Mutating a minibinder against a Fur family regulator

The target is a Fur family transcriptional regulator from Streptomycetaceae.

Target sequence: MIQRLRDVGLRVTGPRLEVLRVLSSGEHLDVEAITNAARDRLGTLTSQAVYDMLRHFLDTGLVTKFDRPGWPAVFEIGDTPHQHALCVTCGQVVNISVTPEEIPRKRLRGWNLDSVEITFKGDCPDCR

Starting binder: GRRRLRLEPEVDDPDAYRAVLAGEPVLLIARVTNPEDDKPVYGILYVFGGRVRILDGPFDTRAEALAAYERHRRELERARRR

A model of the two together, with the target as the first chain:
Amino acid sequence: MIQRLRDVGLRVTGPRLEVLRVLSSGEHLDVEAITNAARDRLGTLTSQAVYDMLRHFLDTGLVTKFDRPGWPAVFEIGDTPHQHALCVTCGQVVNISVTPEEIPRKRLRGWNLDSVEITFKGDCPDCR
Amino acid sequence: GRRRLRLEPEVDDPDAYRAVLAGEPVLLIARVTNPEDDKPVYGILYVFGGRVRILDGPFDTRAEALAAYERHRRELERARRR
Repeated sequence: MIQRLRDVGLRVTGPRLEVLRVLSSGEHLDVEAITNAARDRLGTLTSQAVYDMLRHFLDTGLVTKFDRPGWPAVFEIGDTPHQHALCVTCGQVVNISVTPEEIPRKRLRGWNLDSVEITFKGDCPDCR
Repeated sequence: GRRRLRLEPEVDDPDAYRAVLAGEPVLLIARVTNPEDDKPVYGILYVFGGRVRILDGPFDTRAEALAAYERHRRELERARRR
């Protein structure tokens, strides 16, 4: 973690290391969950400080953000590209390792598209 | 701005949800959104071997997509029996 912060030009601080450690569990966490988990070791930490750190991490690609309509956004370590499954009842997000095989040759309504984003939507096992 | 096609495959069926998580072959109806049009369209997606292919579409309604889905499902079942 220390070297990753240095590689992107961010100062190494205890709070930054702890937030990155929390996210390294591989979970998708919102700001409240990150703040609560980081407080267990830091003792004090505001959600505003976490939000400010996440903004810097987003700018450098250390962290990525996934927006969920009707739910707080979640954050994860920005390692490899992947797609997501979203539970429409509880908001759970899981990574799905799939790649679009081909760019659609029949353009939907004639549009020229840069990329494809896939979000599988349904109920997770716990919400069925 | 960035022009991103958004594919939202339906995995309400528990077998489809499990297949996607396990990386098993699965045929899905997907709601499709483009940046120009507020009205969604539908397509048929095939997920196989860590890849996603658009097999059919666009369809203006889910009912049309469902009919196409059933044709593709039957074709895949016939191929497996041969």

All structures and binding outcomes here are computed predictions, not measurements.

Q: Does R3A+V20Y disrupt association with the target?

A: Yes, severely, the prediction says. Binder Arg3 originally lies against target Asn112 and Leu113, and Val20 against target Ile96 and Phe120. Tyrosine may be too bulky there, but the variant has no reliable pose to explain the loss. The starting binder remains the working design.

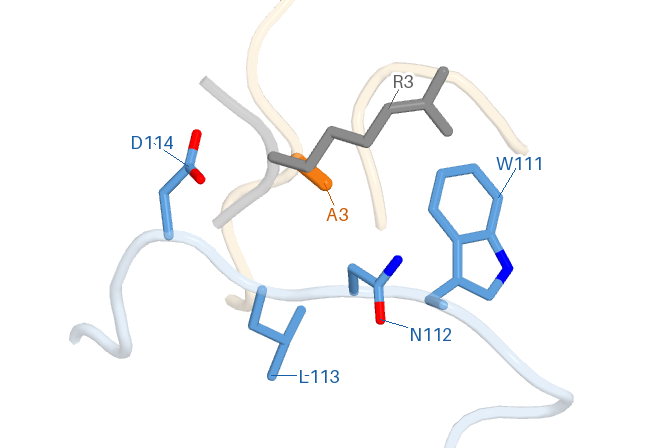
R3A near target Trp111 through Asp114, with the old side chain gray, the new one orange and target residues blue. In every panel, a dashed line is a polar contact in that particular model; some don't hold up in repeat predictions, and the text doesn't count them.

Q: Does Y17S+P35M improve on the working design?

A: No, predicted binding falls sharply. Binder Tyr17 covers target Asp123, Cys124 and Pro125, while Pro35 has no lasting contact. Serine probably cannot replace the ring, though this pose is also uncertain.

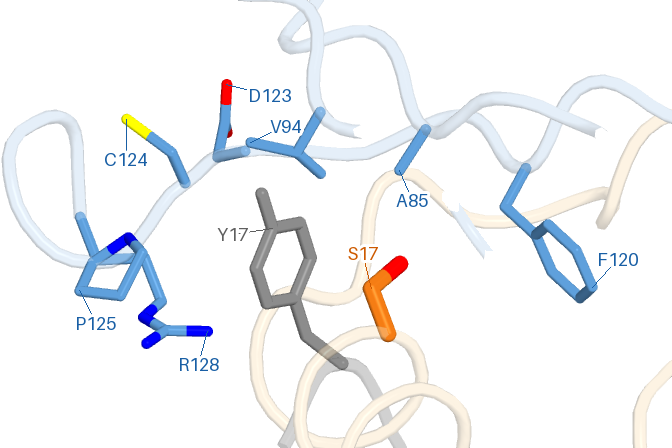
Y17S, overlaid on the earlier design's pose, near target Asp123, Cys124 and Pro125.

Q: Is R4T+G57L better, worse or a tie?

A: Better, as modelled, and it becomes the working design. Binder Thr4 gives up arginine's salt bridge to target Glu117, but hydrogen-bonds to Ser115 and rests against Val116 and Glu117. Leu57 reaches target Arg107 and Leu108, which glycine did not, and binder Asp56 pairs with Arg107. Threonine suits strands and leucine buries nonpolar surface, so either could help.

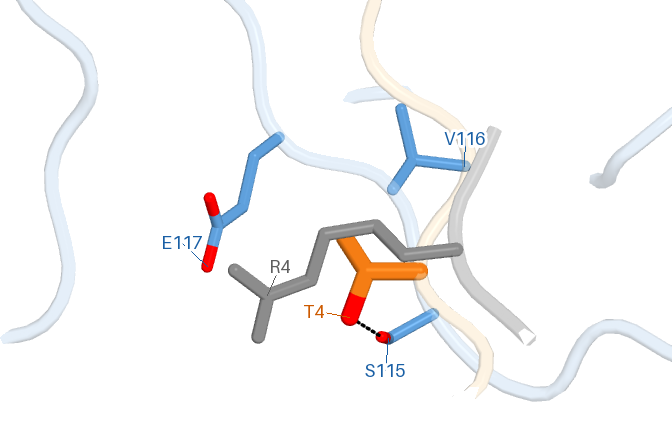
R4T beside target Ser115, Val116 and Glu117.

Q: Does R3H+E8D disrupt association?

A: Yes, association is predicted to weaken. Binder His3 keeps arginine's backbone hydrogen bonds but loses its salt bridge to target Asp114. Asp8 still pairs with target Lys121, making position 3 the likelier cause.

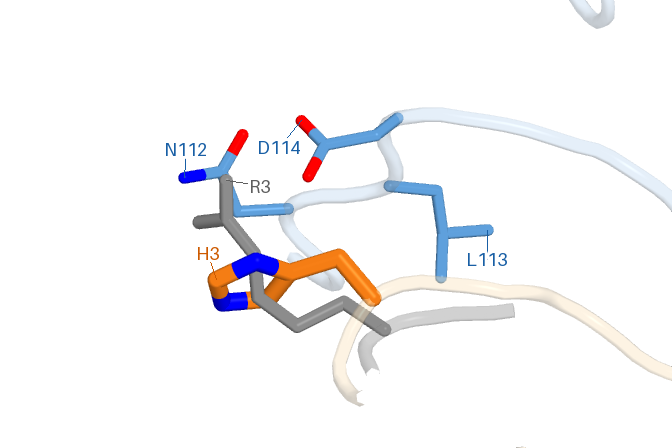
R3H beside target Asn112, Leu113 and Asp114.

Q: Does D13S+Y17W improve binding?

A: No, predicted binding is on a par, and the working design stays. Binder Trp17 keeps tyrosine's contacts and spreads onto target Ala85, Leu86, Cys87 and Gly122. Ser13 loses only a glancing touch on target Arg128. The extra coverage brings no evident gain.

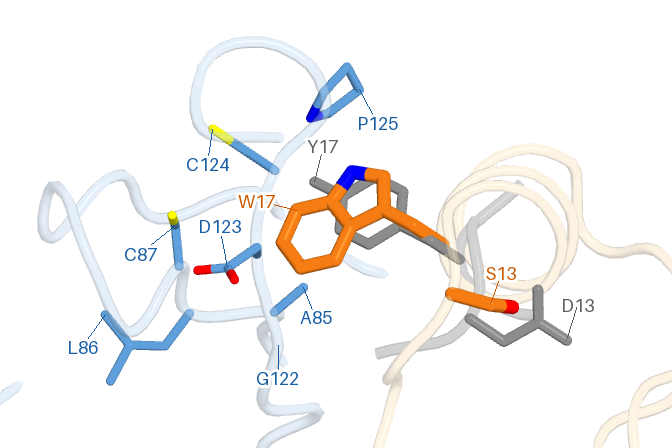
D13S+Y17W, with target Ala85 through Cys87 and Gly122 through Pro125.

Q: How does L5A+L28F rate?

A: Worse, by prediction. Binder Leu5 nestles among target Leu108, Trp111, Leu113 and Val116, of which alanine reaches only Leu113, probably leaving a hydrophobic gap. Phe28 meets target Phe120 as leucine did, but the binder's backbone bonds to Lys121 disappear.

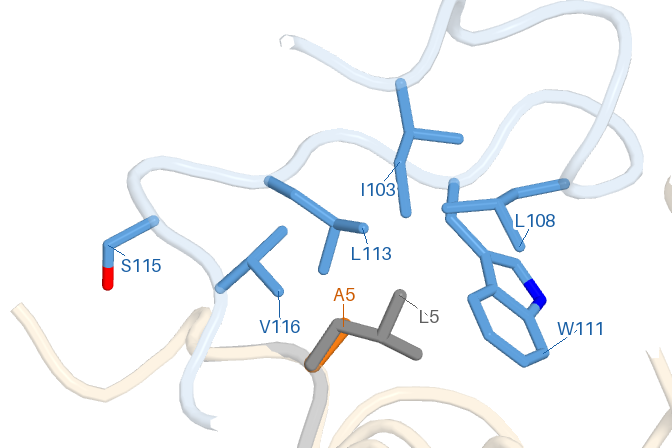
L5A among target Leu108, Trp111, Leu113 and Val116.

Q: Is association disrupted by E10V+R53K?

A: Yes, the computed loss is large. Binder Lys53 still touches target Glu101 but lacks arginine's salt bridge, and Val10 loses a faint contact with target Lys121. Binder Arg18 also ends up near target Arg128, where the like charges may repel.

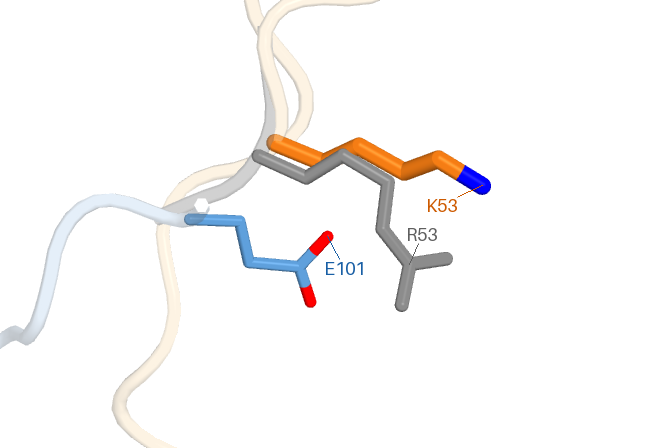
R53K beside target Glu101.

Q: Compared with the working design, does T4R+L21A bind better?

A: No, modelled binding declines. Restoring binder Arg4 recovers the salt bridge to target Glu117 but removes the hydrogen bond to Ser115, and the Asp56 pairing with target Arg107 goes too. Position 21 only grazes the target with either side chain. This hints that threonine is preferable, without isolating it.

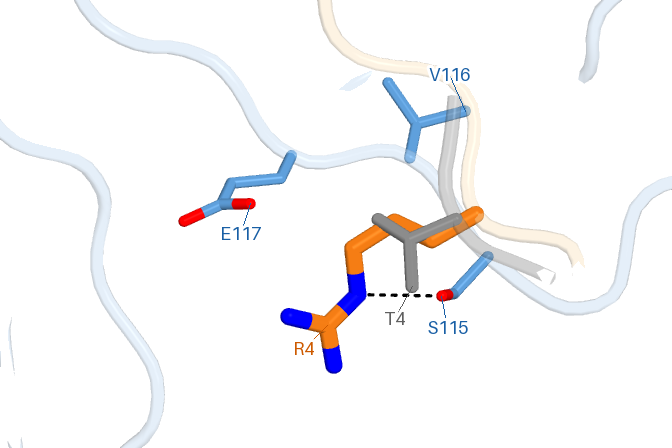
T4R beside target Ser115, Val116 and Glu117.

Q: Better, worse or tie for R3Y+V52A?

A: Worse, in the model. Binder Tyr3 cannot form a salt bridge with target Asp114, and Ala52 loses valine's hold on target Val98 and Ile118. Both still make backbone hydrogen bonds, suggesting that strand pairing needs side-chain support.

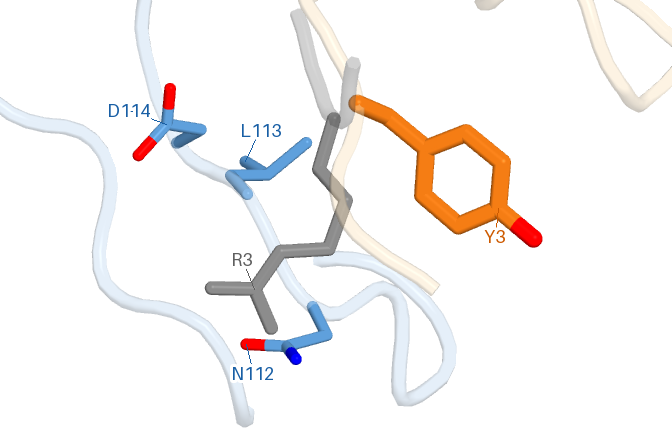
R3Y beside target Asn112, Leu113 and Asp114.

Q: Does E10W+Y17G disrupt association?

A: Yes, a steep drop is predicted. Binder Gly17 abandons target Asp123 through Pro125, and Trp10 finds no stable partner. Together with the serine and tryptophan variants, this suggests that position 17 needs a large ring.

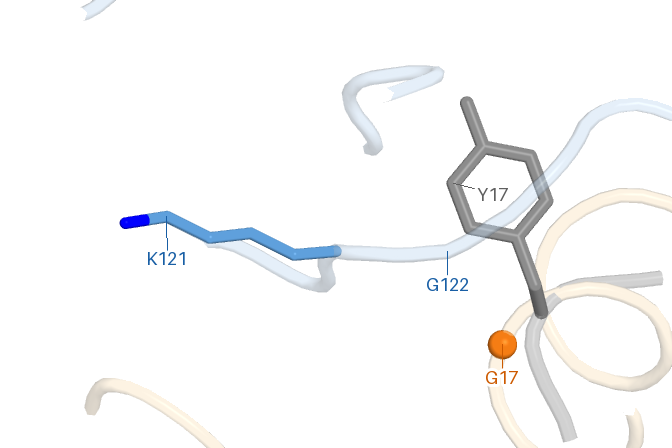
Y17G near target Lys121 and Gly122, with the old binder overlaid on the new pose.

Q: Is binding improved by E10D+N34D?

A: No, it is expected to be far weaker. Binder Asp34 loses asparagine's contact with target Trp111, perhaps because a charge sits poorly against that ring. Asp10 no longer brushes target Lys121. Each Glu10 replacement has accompanied a large drop, which its faint contact does not explain.

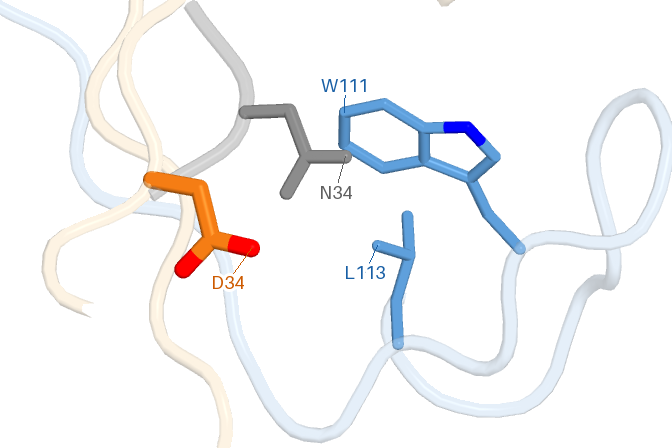
N34D near target Trp111 and Leu113.

Q: Where does Y46E+I54Y rank?

A: Better, by prediction, so it becomes the working design. Binder Ile54 touched only target Pro104. Tyrosine keeps that contact, lies against Glu101 and hydrogen-bonds to its backbone, while its own backbone bonds to Arg107. The binder's Asp56 salt bridge is lost. Position 46 stays off the target, so tyrosine's combination of ring and hydroxyl is the likelier, though unproven, benefit.

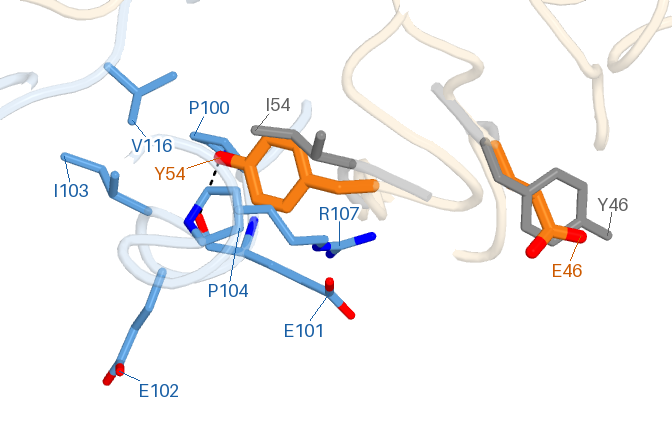
Y46E+I54Y, with target Pro100 through Pro104 and Arg107.

Q: Does L7M+Y54K disrupt association?

A: Yes, heavily, as computed. Binder Lys54 loses all of tyrosine's contacts with target Glu101, Pro104 and Arg107. Met7 keeps leucine's contacts with target Val116 and Ile118 and adds Ile103, so suspicion falls mainly on the missing ring.

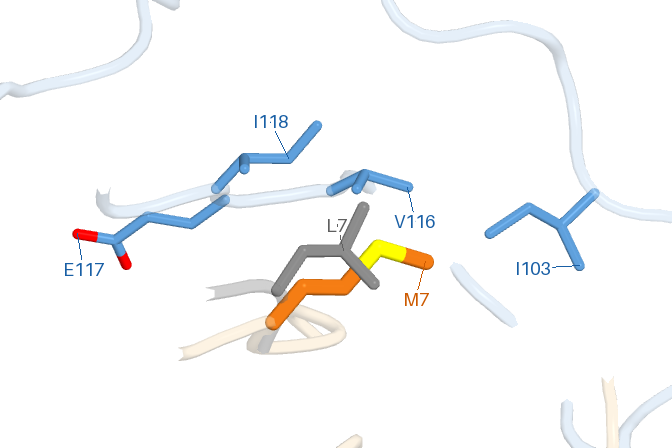
L7M near target Ile103 and Val116 through Ile118.

Q: Does G1A+P9V bind better than the working design?

A: No, predicted binding declines. Binder Val9 touches target Ile118 and Phe120 as proline did and adds a backbone bond to Thr119, while position 1 stays clear. Further away, binder Arg3 loses target Asp114. The local contacts do not explain the decline.

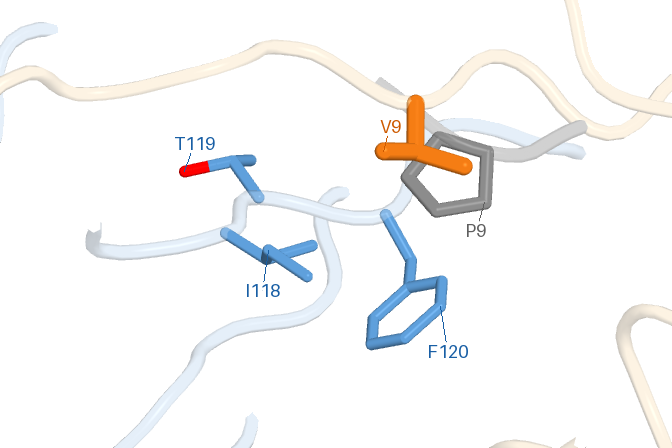
P9V beside target Ile118, Thr119 and Phe120.

Q: Is R3S+L28K better, worse or a tie?

A: Far worse, as modelled. Binder Ser3 makes backbone hydrogen bonds but no salt bridge to target Asp114. Lys28 loses leucine's contact with target Phe120, plausibly because a charge is unwelcome on that nonpolar patch. Binder Leu5 also slips off target Leu108 and Trp111.

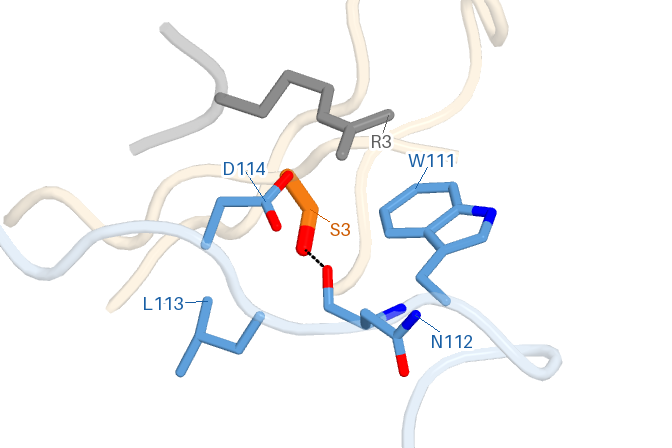
R3S beside target Trp111 through Asp114.

Q: Does P9E+L57W disrupt association?

A: Yes, greatly, according to the prediction. Binder Glu9 loses proline's snug fit against target Ile118 and Phe120 and its backbone bond to Lys121. Trp57 keeps target Leu108 and trades Pro104 for Ile103 and Arg107. Its bulk may displace binder Leu5, which loses Leu108.

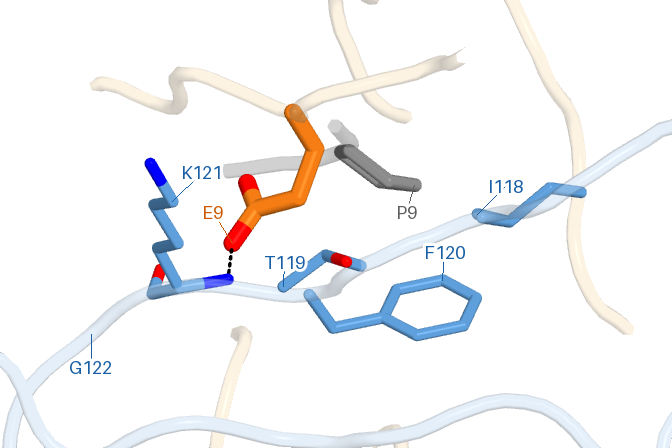
P9E beside target Ile118 through Gly122.

Q: Does R53A+L57A improve binding?

A: No, computed binding drops sharply. Binder Ala53 loses arginine's contact with target Glu101, and Ala57 is too short to reach Pro104 and Leu108 as leucine did. Binder Tyr54 also loses its hydrogen bond to Glu101, so this whole edge appears to loosen.

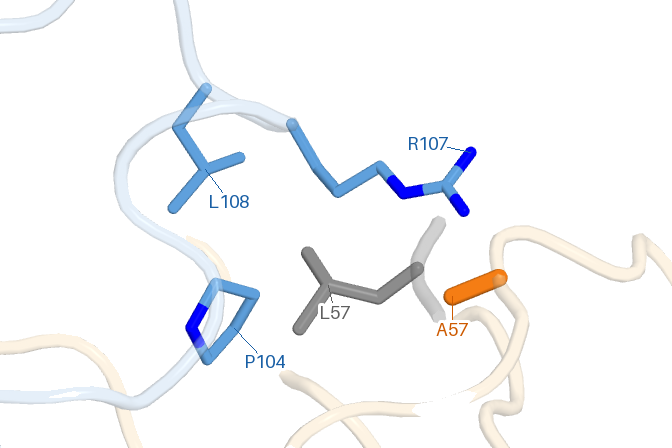
L57A near target Pro104, Arg107 and Leu108.

The best design carries R4T+Y46E+I54Y+G57L. It is predicted to bind far better than the starting binder, with a confidently modelled interface.

Final binder: GRRTLRLEPEVDDPDAYRAVLAGEPVLLIARVTNPEDDKPVYGILEVFGGRVRYLDLPFDTRAEALAAYERHRRELERARRR

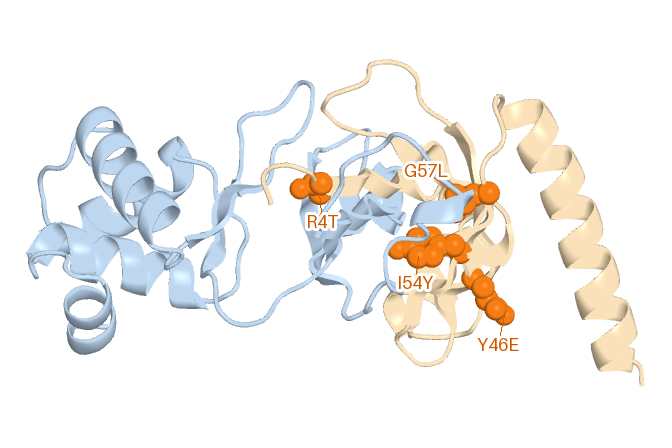
The final complex, with the target pale blue, the binder pale orange and the mutated side chains as orange spheres.

The predictions favor a binder that pairs backbones with two stretches of the target: binder residues 3 to 11 along target Asp114 through Lys121, and Gly50 and Val52 along target Thr99 through Glu101. Nonpolar side chains fill the space between. Binder Leu5 and Leu7 cover the patch around target Leu108, Leu113 and Val116, while Pro9, Val20, Leu28 and Val52 gather around target Ile118 and Phe120.

At the edges, they favor a large aromatic at binder position 17, tyrosine at 54, a medium-sized leucine at 57, threonine at 4 and neutral asparagine at 34. Binder Arg3, Arg6 and Arg53 complement target Asp114, Glu117 and Glu101, and an acid at 8 suits target Lys121. Glu10 seems worth keeping, for unclear reasons.

They disfavor shrinking the hydrophobic anchors, putting charges against target Phe120 or Trp111, and probably adding bulk at binder positions 20 and 57. Because mutations came in pairs, each preference remains an inference.